Substitutions in a minibinder against EutP

The target is the ethanolamine utilization protein EutP from Clostridiaceae.

Target sequence: MKIVMVIGKTGSGKTTLCKAISGQDVSIEEMSYRSTQTTDIINGTFIDTPGQYIENKWYGSLTIISADCDIMAICQDCTSMESVFPPSFAGIFAKPVIGIITKMDLCEDMDSVKMVEEMLSMAGAETIFKVSSLSKVGFEEIKKYIKN

Starting binder sequence: SARRLRMLKTFLQNTYDLIEALRAKIEYLAKRPSKGNDREIAKLKRLDAESVRSAAWLRRQIREVEAQ

Here is the predicted structure of the unmutated complex.
Amino acid sequence: MKIVMVIGKTGSGKTTLCKAISGQDVSIEEMSYRSTQTTDIINGTFIDTPGQYIENKWYGSLTIISADCDIMAICQDCTSMESVFPPSFAGIFAKPVIGIITKMDLCEDMDSVKMVEEMLSMAGAETIFKVSSLSKVGFEEIKKYIKN
Amino acid sequence: SARRLRMLKTFLQNTYDLIEALRAKIEYLAKRPSKGNDREIAKLKRLDAESVRSAAWLRRQIREVEAQ
């Protein structure tokens, strides 16, 4: 199974995704610490990074952490008007990058989803998955991808 | 729409921020020449050129949306 480093702004749902796809319950305490905490490893599979790393443009720190992963995942909340990932972002790293659009259960229109898809693709995401951590829709596609 | 325009403008600003970071890193490595650093500089310069083209494309997209 591949080790996946996950990057996304605070509130993008990346930690909730990592825990939900791993079958873990997310506690209120963990949610609070996730908002202000350092890098964490979930289920030996996911390297969850604080949103502050990408928000603050700490590309060097992200590159160092990426040495421990097989794949990088850039996560974008489909309801968010703001992206933190520039075009060609994946080129900074020596690892393949996938995109994950989160909170699909909250997305009211497909034009917004298409815009997020385009931006993640321009950022260098090779494959883009659309998920809802609440309903677990989209998890099986990601699991198959990272299994091998 | 106003939502699409905002997203494009944010993406453009992120592009400018990346370019700035790339150029700062290139300058840092150029002061420390080595074969490894020269290869990294070449990669970063290619990424810079790609990012400049992306910024130009994004500015065009923003103009097109504003003209609607």

All structures and binding changes described here are computed predictions, not measurements.

1. Q: Binder R6, in helix 1, has no stable contact with the target. What does R6Y do?

A: Predicted affinity increases, and this design becomes the template, the best design so far and the base for further substitutions. Y6 rests against target M81 and E82, so the ring probably covers surface that the flexible arginine leaves unused.

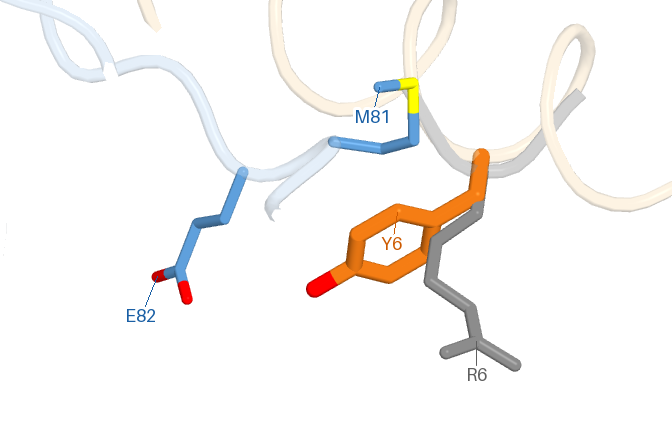
R6Y with target M81 and E82, showing the old side chain in gray, the new one in orange and target residues in blue. These views use one predicted model apiece and draw its polar contacts as dashes; a bond that most other predictions lack is treated as absent in the text.

2. Q: Binder R4 in helix 1 forms a salt bridge with target E118, and S54 in helix 2 touches target P87. How does R4W/S54R fare?

A: It ranks far worse, and the template stays. The binder cannot be placed reliably, so no new contacts explain the result. Losing the charge pair or crowding P87 could each contribute.

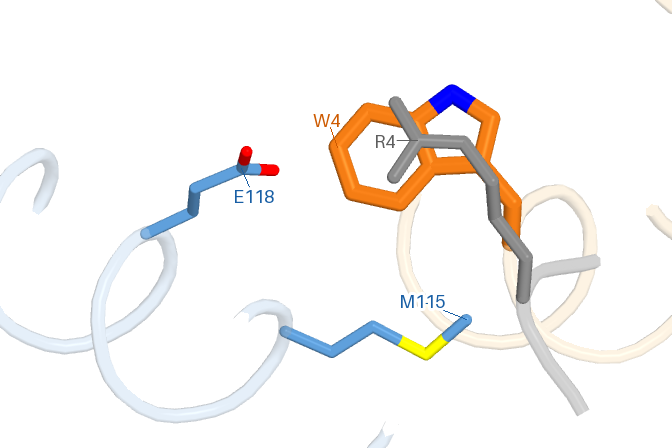
R4W with target M115 and E118.

3. Q: Binder N14, in helix 1, hydrogen-bonds to the backbone of target S83 and lies against V84 and P86. What follows from N14D?

A: The design scores above the template and replaces it. D14 keeps the packing, forms a salt bridge with target K57, and hydrogen-bonds to S83 and the V84 backbone. Adding negative charge without adding length seems to suit this loop. Elsewhere, binder R3 trades its salt bridge with target D109 for contacts with S80 and S112, while binder L18 and K43 lose touch with target I92.

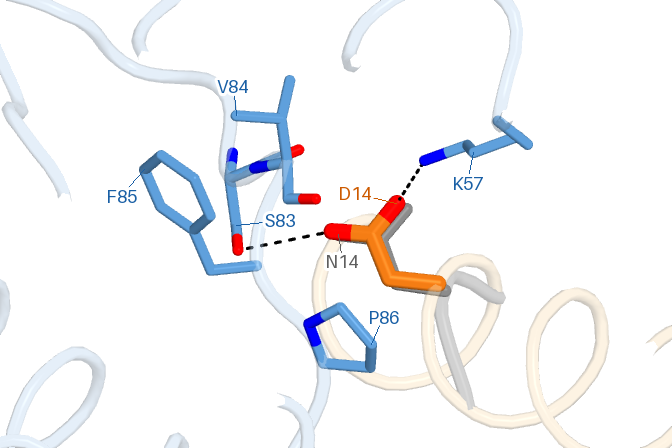
N14D with target K57, S83, V84 and P86.

4. Q: In helix 1, binder M7 sits among target M81, M115 and M119, and binder D17 lies against target K57. What is the effect of M7Y/D17I?

A: Predicted affinity decreases sharply, and neither substitution is kept. No dependable bound structure emerges. A rigid ring may fit poorly among the methionines, and isoleucine removes a negative charge beside K57, but the two effects cannot be separated here.

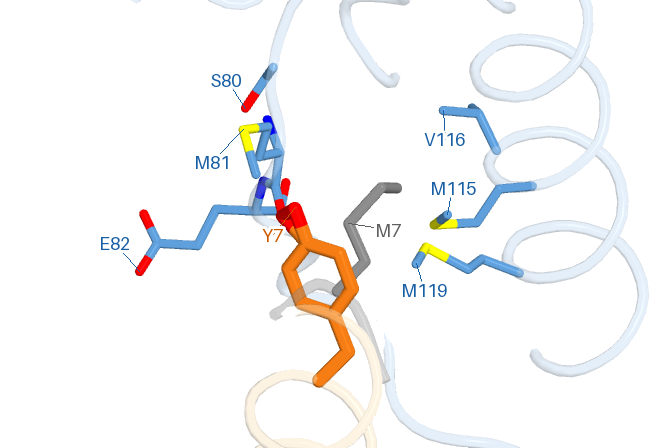
M7Y with target residues including M81, M115 and M119.

5. Q: Binder Y6 touches target M81 and E82, while binder M7 meets target M81, M115 and M119. How does Y6W/M7V compare with the template?

A: It scores far below and is dropped. Its position on the target is uncertain. Tryptophan might be too bulky or valine too short, and either could be responsible.

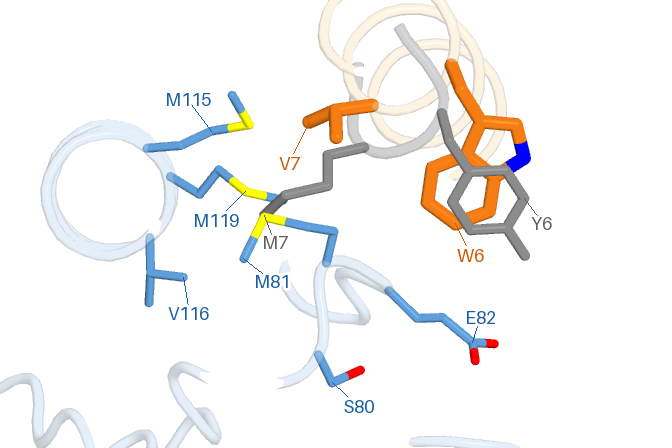
Y6W/M7V with target M81, E82, M115 and M119.

6. Q: Binder A21, in helix 1, rests against target Y59. What happens with A21E?

A: The substitution is predicted to be very harmful, so A21 stays. The complex has no trustworthy arrangement to inspect. A plausible reading is that the space beside Y59 suits a methyl group better than a long, charged side chain.

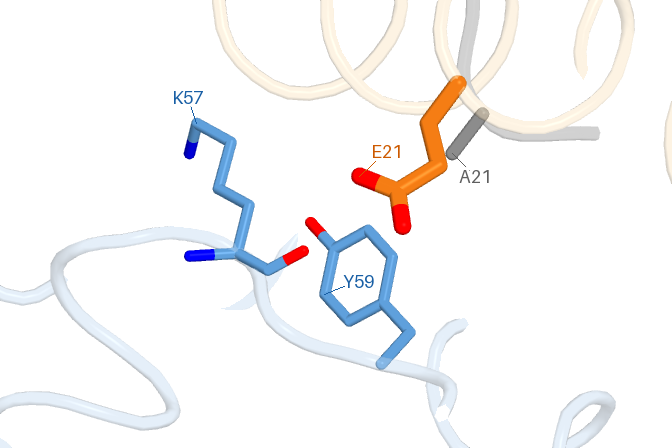
A21E with target K57 and Y59.

7. Q: In the current template, binder R4 lies along target M115 and pairs with E118. What does R4L do?

A: The design ranks far worse and is discarded. L4 makes no lasting target contact, so losing both the packing and the charge is a likely cause. Binder R3 also shifts, giving up its bond to target S80 and its packing against S112 for a salt bridge with D109.

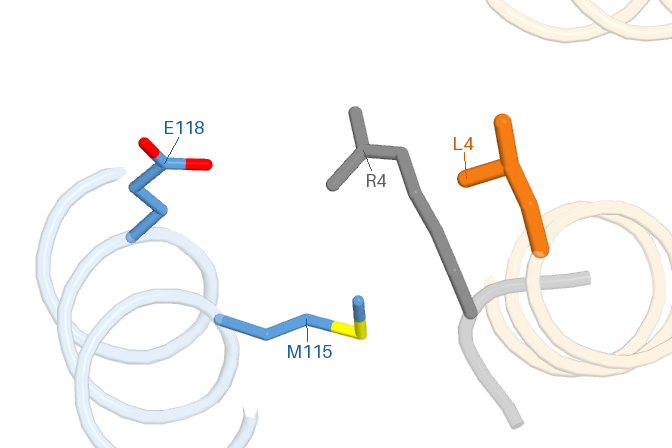
R4L with target M115 and E118.

8. Q: Binder D17 touches target K57. How does D17L fare?

A: Predicted affinity decreases greatly, and D17 is retained. The binding geometry is unresolved, but this single substitution suggests that an acidic side chain suits the neighborhood of K57 better than a hydrophobic one. Design 4, which includes D17I, is consistent with that.

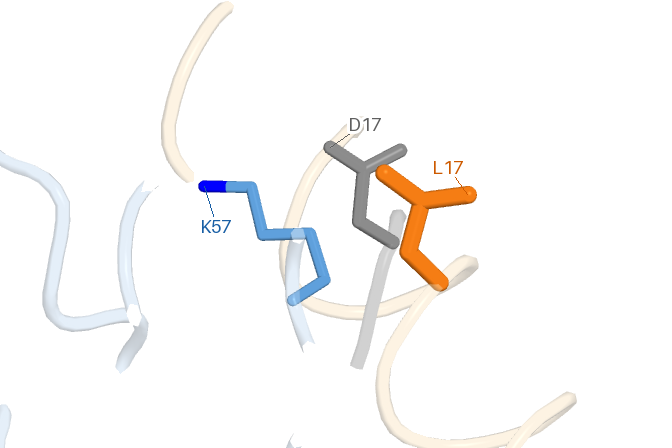
D17L with target K57.

9. Q: Binder R4 contacts target M115 and forms a salt bridge with E118. What is the result of R4V?

A: It scores below the template, which stays. V4 still touches M115 but cannot pair with E118, and binder R3 loses its bond to target S80 and its packing against S112. Keeping the M115 contact may be why valine costs less than leucine.

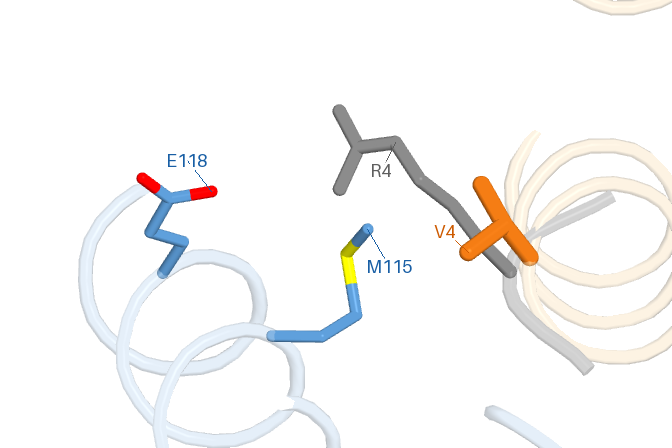
R4V with target M115 and E118.

10. Q: Binder R3, near the start of helix 1, hydrogen-bonds to target S112 and the backbones of C78 and S80, and lies against M81 and S112. What does R3I do?

A: It is predicted to be strongly harmful and is not kept. I3 touches only M81. Binder Y6 also loses M81, and binder D14 loses its hydrogen bonds to target S83 and V84. Arginine's reach and hydrogen-bond donors probably anchor this end of the helix.

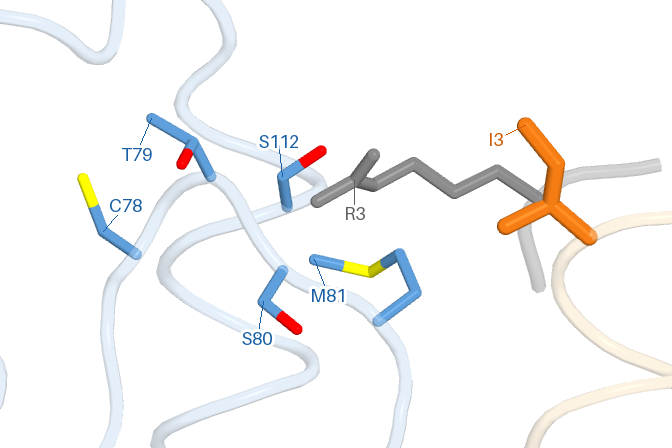
R3I with target C78, S80, M81 and S112.

11. Q: Binder D14 pairs with target K57, hydrogen-bonds to S83 and the V84 backbone, and touches V84 and P86. How does D14E compare?

A: It ranks far worse, so D14 remains. E14 keeps the salt bridge and lies against S83, V84 and P86, but the hydrogen bonds disappear. The extra methylene probably puts the carboxylate out of register with the loop. Binder R3 also shifts as in design 7, while binder L18 regains target I92.

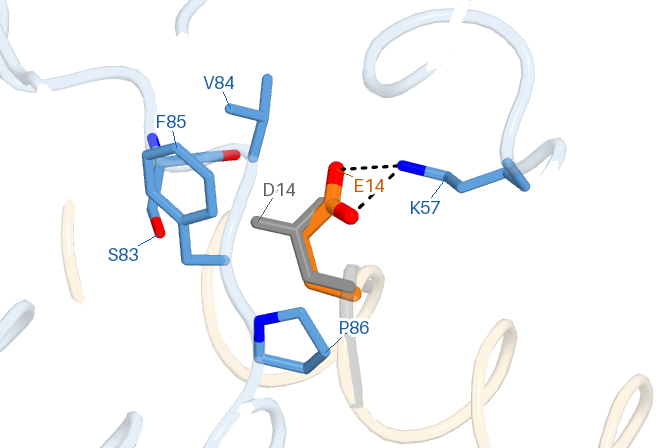
D14E with target K57, S83, V84 and P86.

12. Q: Binder R3 bonds to target C78, S80 and S112 and touches M81. Binder L18, also in helix 1, meets target Y59 and P86. What follows from R3L/L18W?

A: The pair scores far below the template and is set aside. L3 keeps only M81. W18 retains leucine's partners and adds target F89, I92 and a hydrogen bond to the P87 backbone, while binder D14 loses its S83 bond and P86 contact. Given design 10, losing R3 may be enough to explain the drop, leaving tryptophan's own effect unknown.

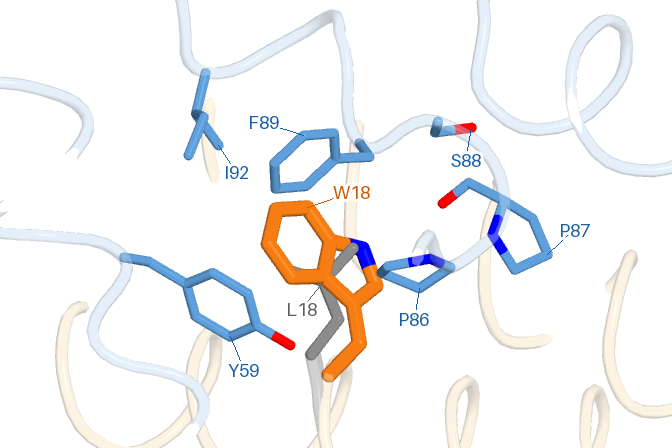
L18W with target Y59, P86, P87, F89 and I92.

13. Q: Binder R4 contacts target M115 and E118, and binder L18 touches target Y59 and P86. What is the effect of R4K/L18F?

A: Predicted affinity increases, and both substitutions enter the template. K4 keeps the M115 contact and positive charge, though not the salt bridge. F18 reaches target S88, F89 and I92 as well as Y59 and P86. Binder R3 stops packing against target S112 but still bonds to it. Fuller coverage of a largely hydrophobic patch by F18 is a plausible benefit, although neither substitution is tested alone.

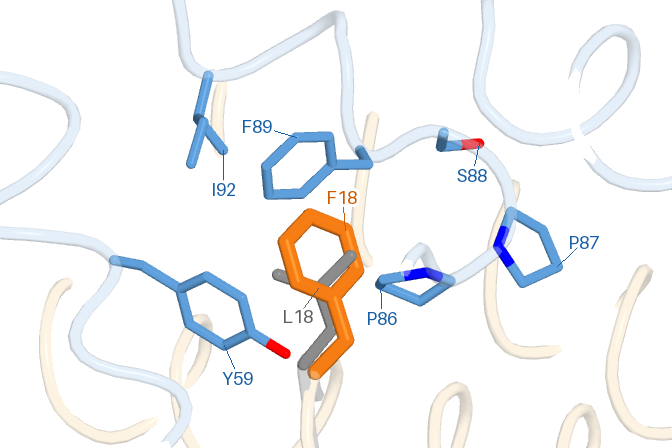
L18F with target Y59, P86, S88, F89 and I92.

14. Q: Binder K4 touches target M115, and binder A21 touches target Y59. How does K4V/A21G fare?

A: This design ranks far worse and is not carried forward. V4 only grazes target D111 and M115, G21 has no stable contact, and binder D14 loses its bond to target S83. Both shorter residues give up packing, and glycine may also loosen the helix, so either could contribute.

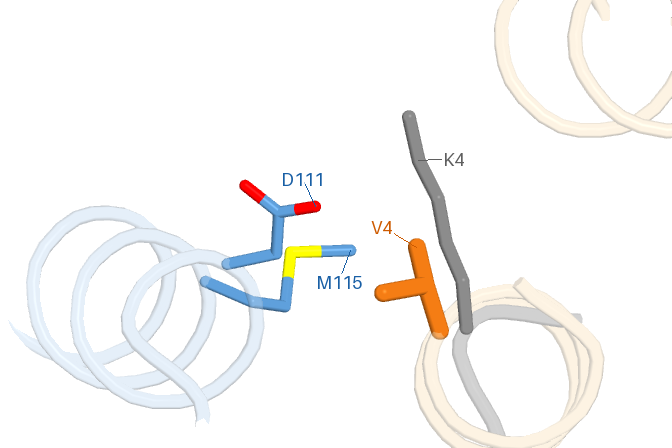
K4V with target D111 and M115.

15. Q: Binder R3 engages target C78, S80, M81 and S112, while binder D14 engages target K57, S83, V84 and P86. What does R3P/D14K do?

A: Predicted affinity decreases steeply, leaving the template unchanged. P3 hardly reaches M81 and K14 retains only P86, although binder F11 gains target S83. Proline cannot supply arginine's hydrogen bonds, and lysine brings a like charge near K57. Both probably matter.

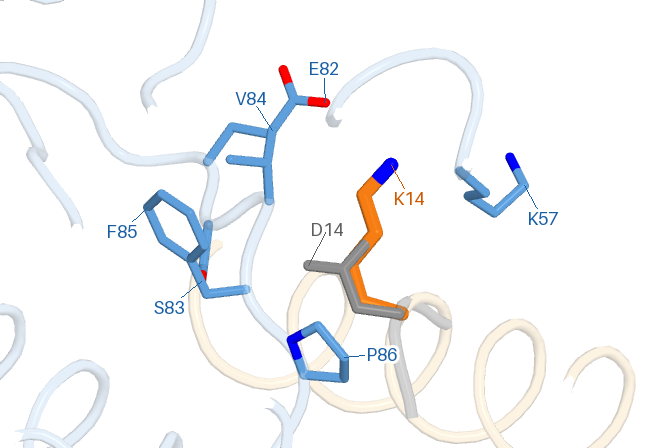
D14K with target K57, S83, V84 and P86.

16. Q: Binder L8 in helix 1 lies against target M115, and E50 in helix 2 hydrogen-bonds to target S88. What happens with L8F/E50K?

A: The pair is predicted to be harmful and is dropped. F8 touches M115 without finding new partners, and K50 only brushes S88. The lost hydrogen bond is a possible cause, but a cost from the larger ring cannot be excluded.

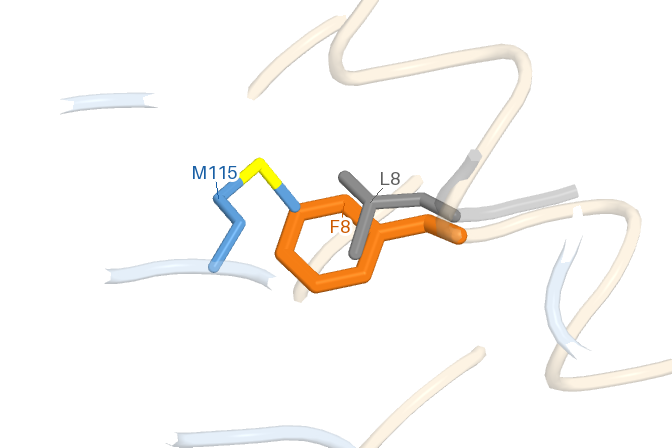
L8F with target M115.

17. Q: Binder L47, in helix 2, rests on target G91 and I92. How does L47T compare?

A: It scores below the template, so L47 stays. T47 touches target S88 and G91 but misses I92, and binder D14 loses its bond to target S83. The shorter, more polar threonine probably covers this hydrophobic spot less well.

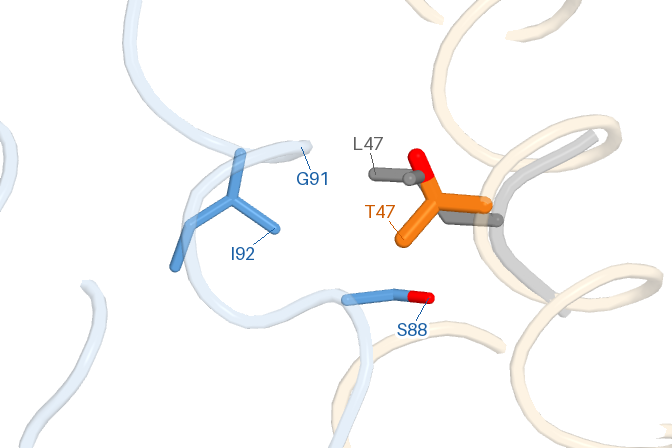
L47T with target S88, G91 and I92.

18. Q: Binder R3 bonds to target C78, S80 and S112 and touches M81, while binder M7 meets target M81, M115 and M119. What is the result of R3F/M7I?

A: The design ranks far worse, and the template stands. F3 has no persistent contact, and I7 keeps M81 and M115 but misses M119. Binder Y6, L8 and T10 lose target M81, M115 and E82, respectively, while binder F11 gains target S83. The start of helix 1 appears less well seated, which either substitution could cause.

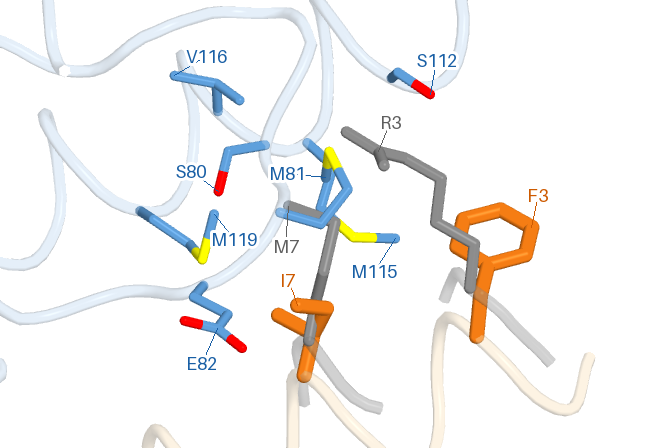
R3F/M7I with target S80, M81, S112, M115 and M119.

The best overall is design 13, which carries R4K/R6Y/N14D/L18F and ranks far better than the starting binder, with a confidently predicted interface.

Final binder sequence: SARKLYMLKTFLQDTYDFIEALRAKIEYLAKRPSKGNDREIAKLKRLDAESVRSAAWLRRQIREVEAQ

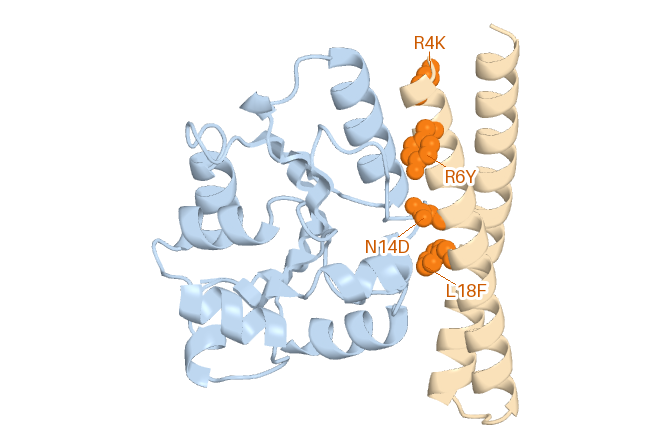
The whole final complex, with the target in pale blue, the binder in pale orange and the side chains that differ from the start as orange spheres.

The predictions favor a binder whose helix 1 carries most of the interface, with precisely placed polar groups. Binder position 3 favors arginine, bonding to target C78, S80 and S112. Positions 14 and 17 favor aspartate beside target K57, and at 14 length matters as well as charge.

Around these, the predictions favor close packing: binder Y6 on target M81 and E82, a flexible M7 among the target's methionines, and a small A21 against target Y59. Binder K4 on target M115 and binder F18 in the target's Y59, P86, F89 and I92 patch are favored as a pair. Helix 2 adds L47 against target I92 and E50 bonded to target S88. Binder F11 and W57 also cover hydrophobic target surface, though no alternatives are tested there.

The predictions argue against hydrophobic replacements at binder positions 3, 4 and 17, glutamate at 14 or 21, and threonine at 47. Replacing M7, or introducing W6, F8, K14, G21, K50 or R54, also appears unfavorable, but that evidence comes only from paired substitutions.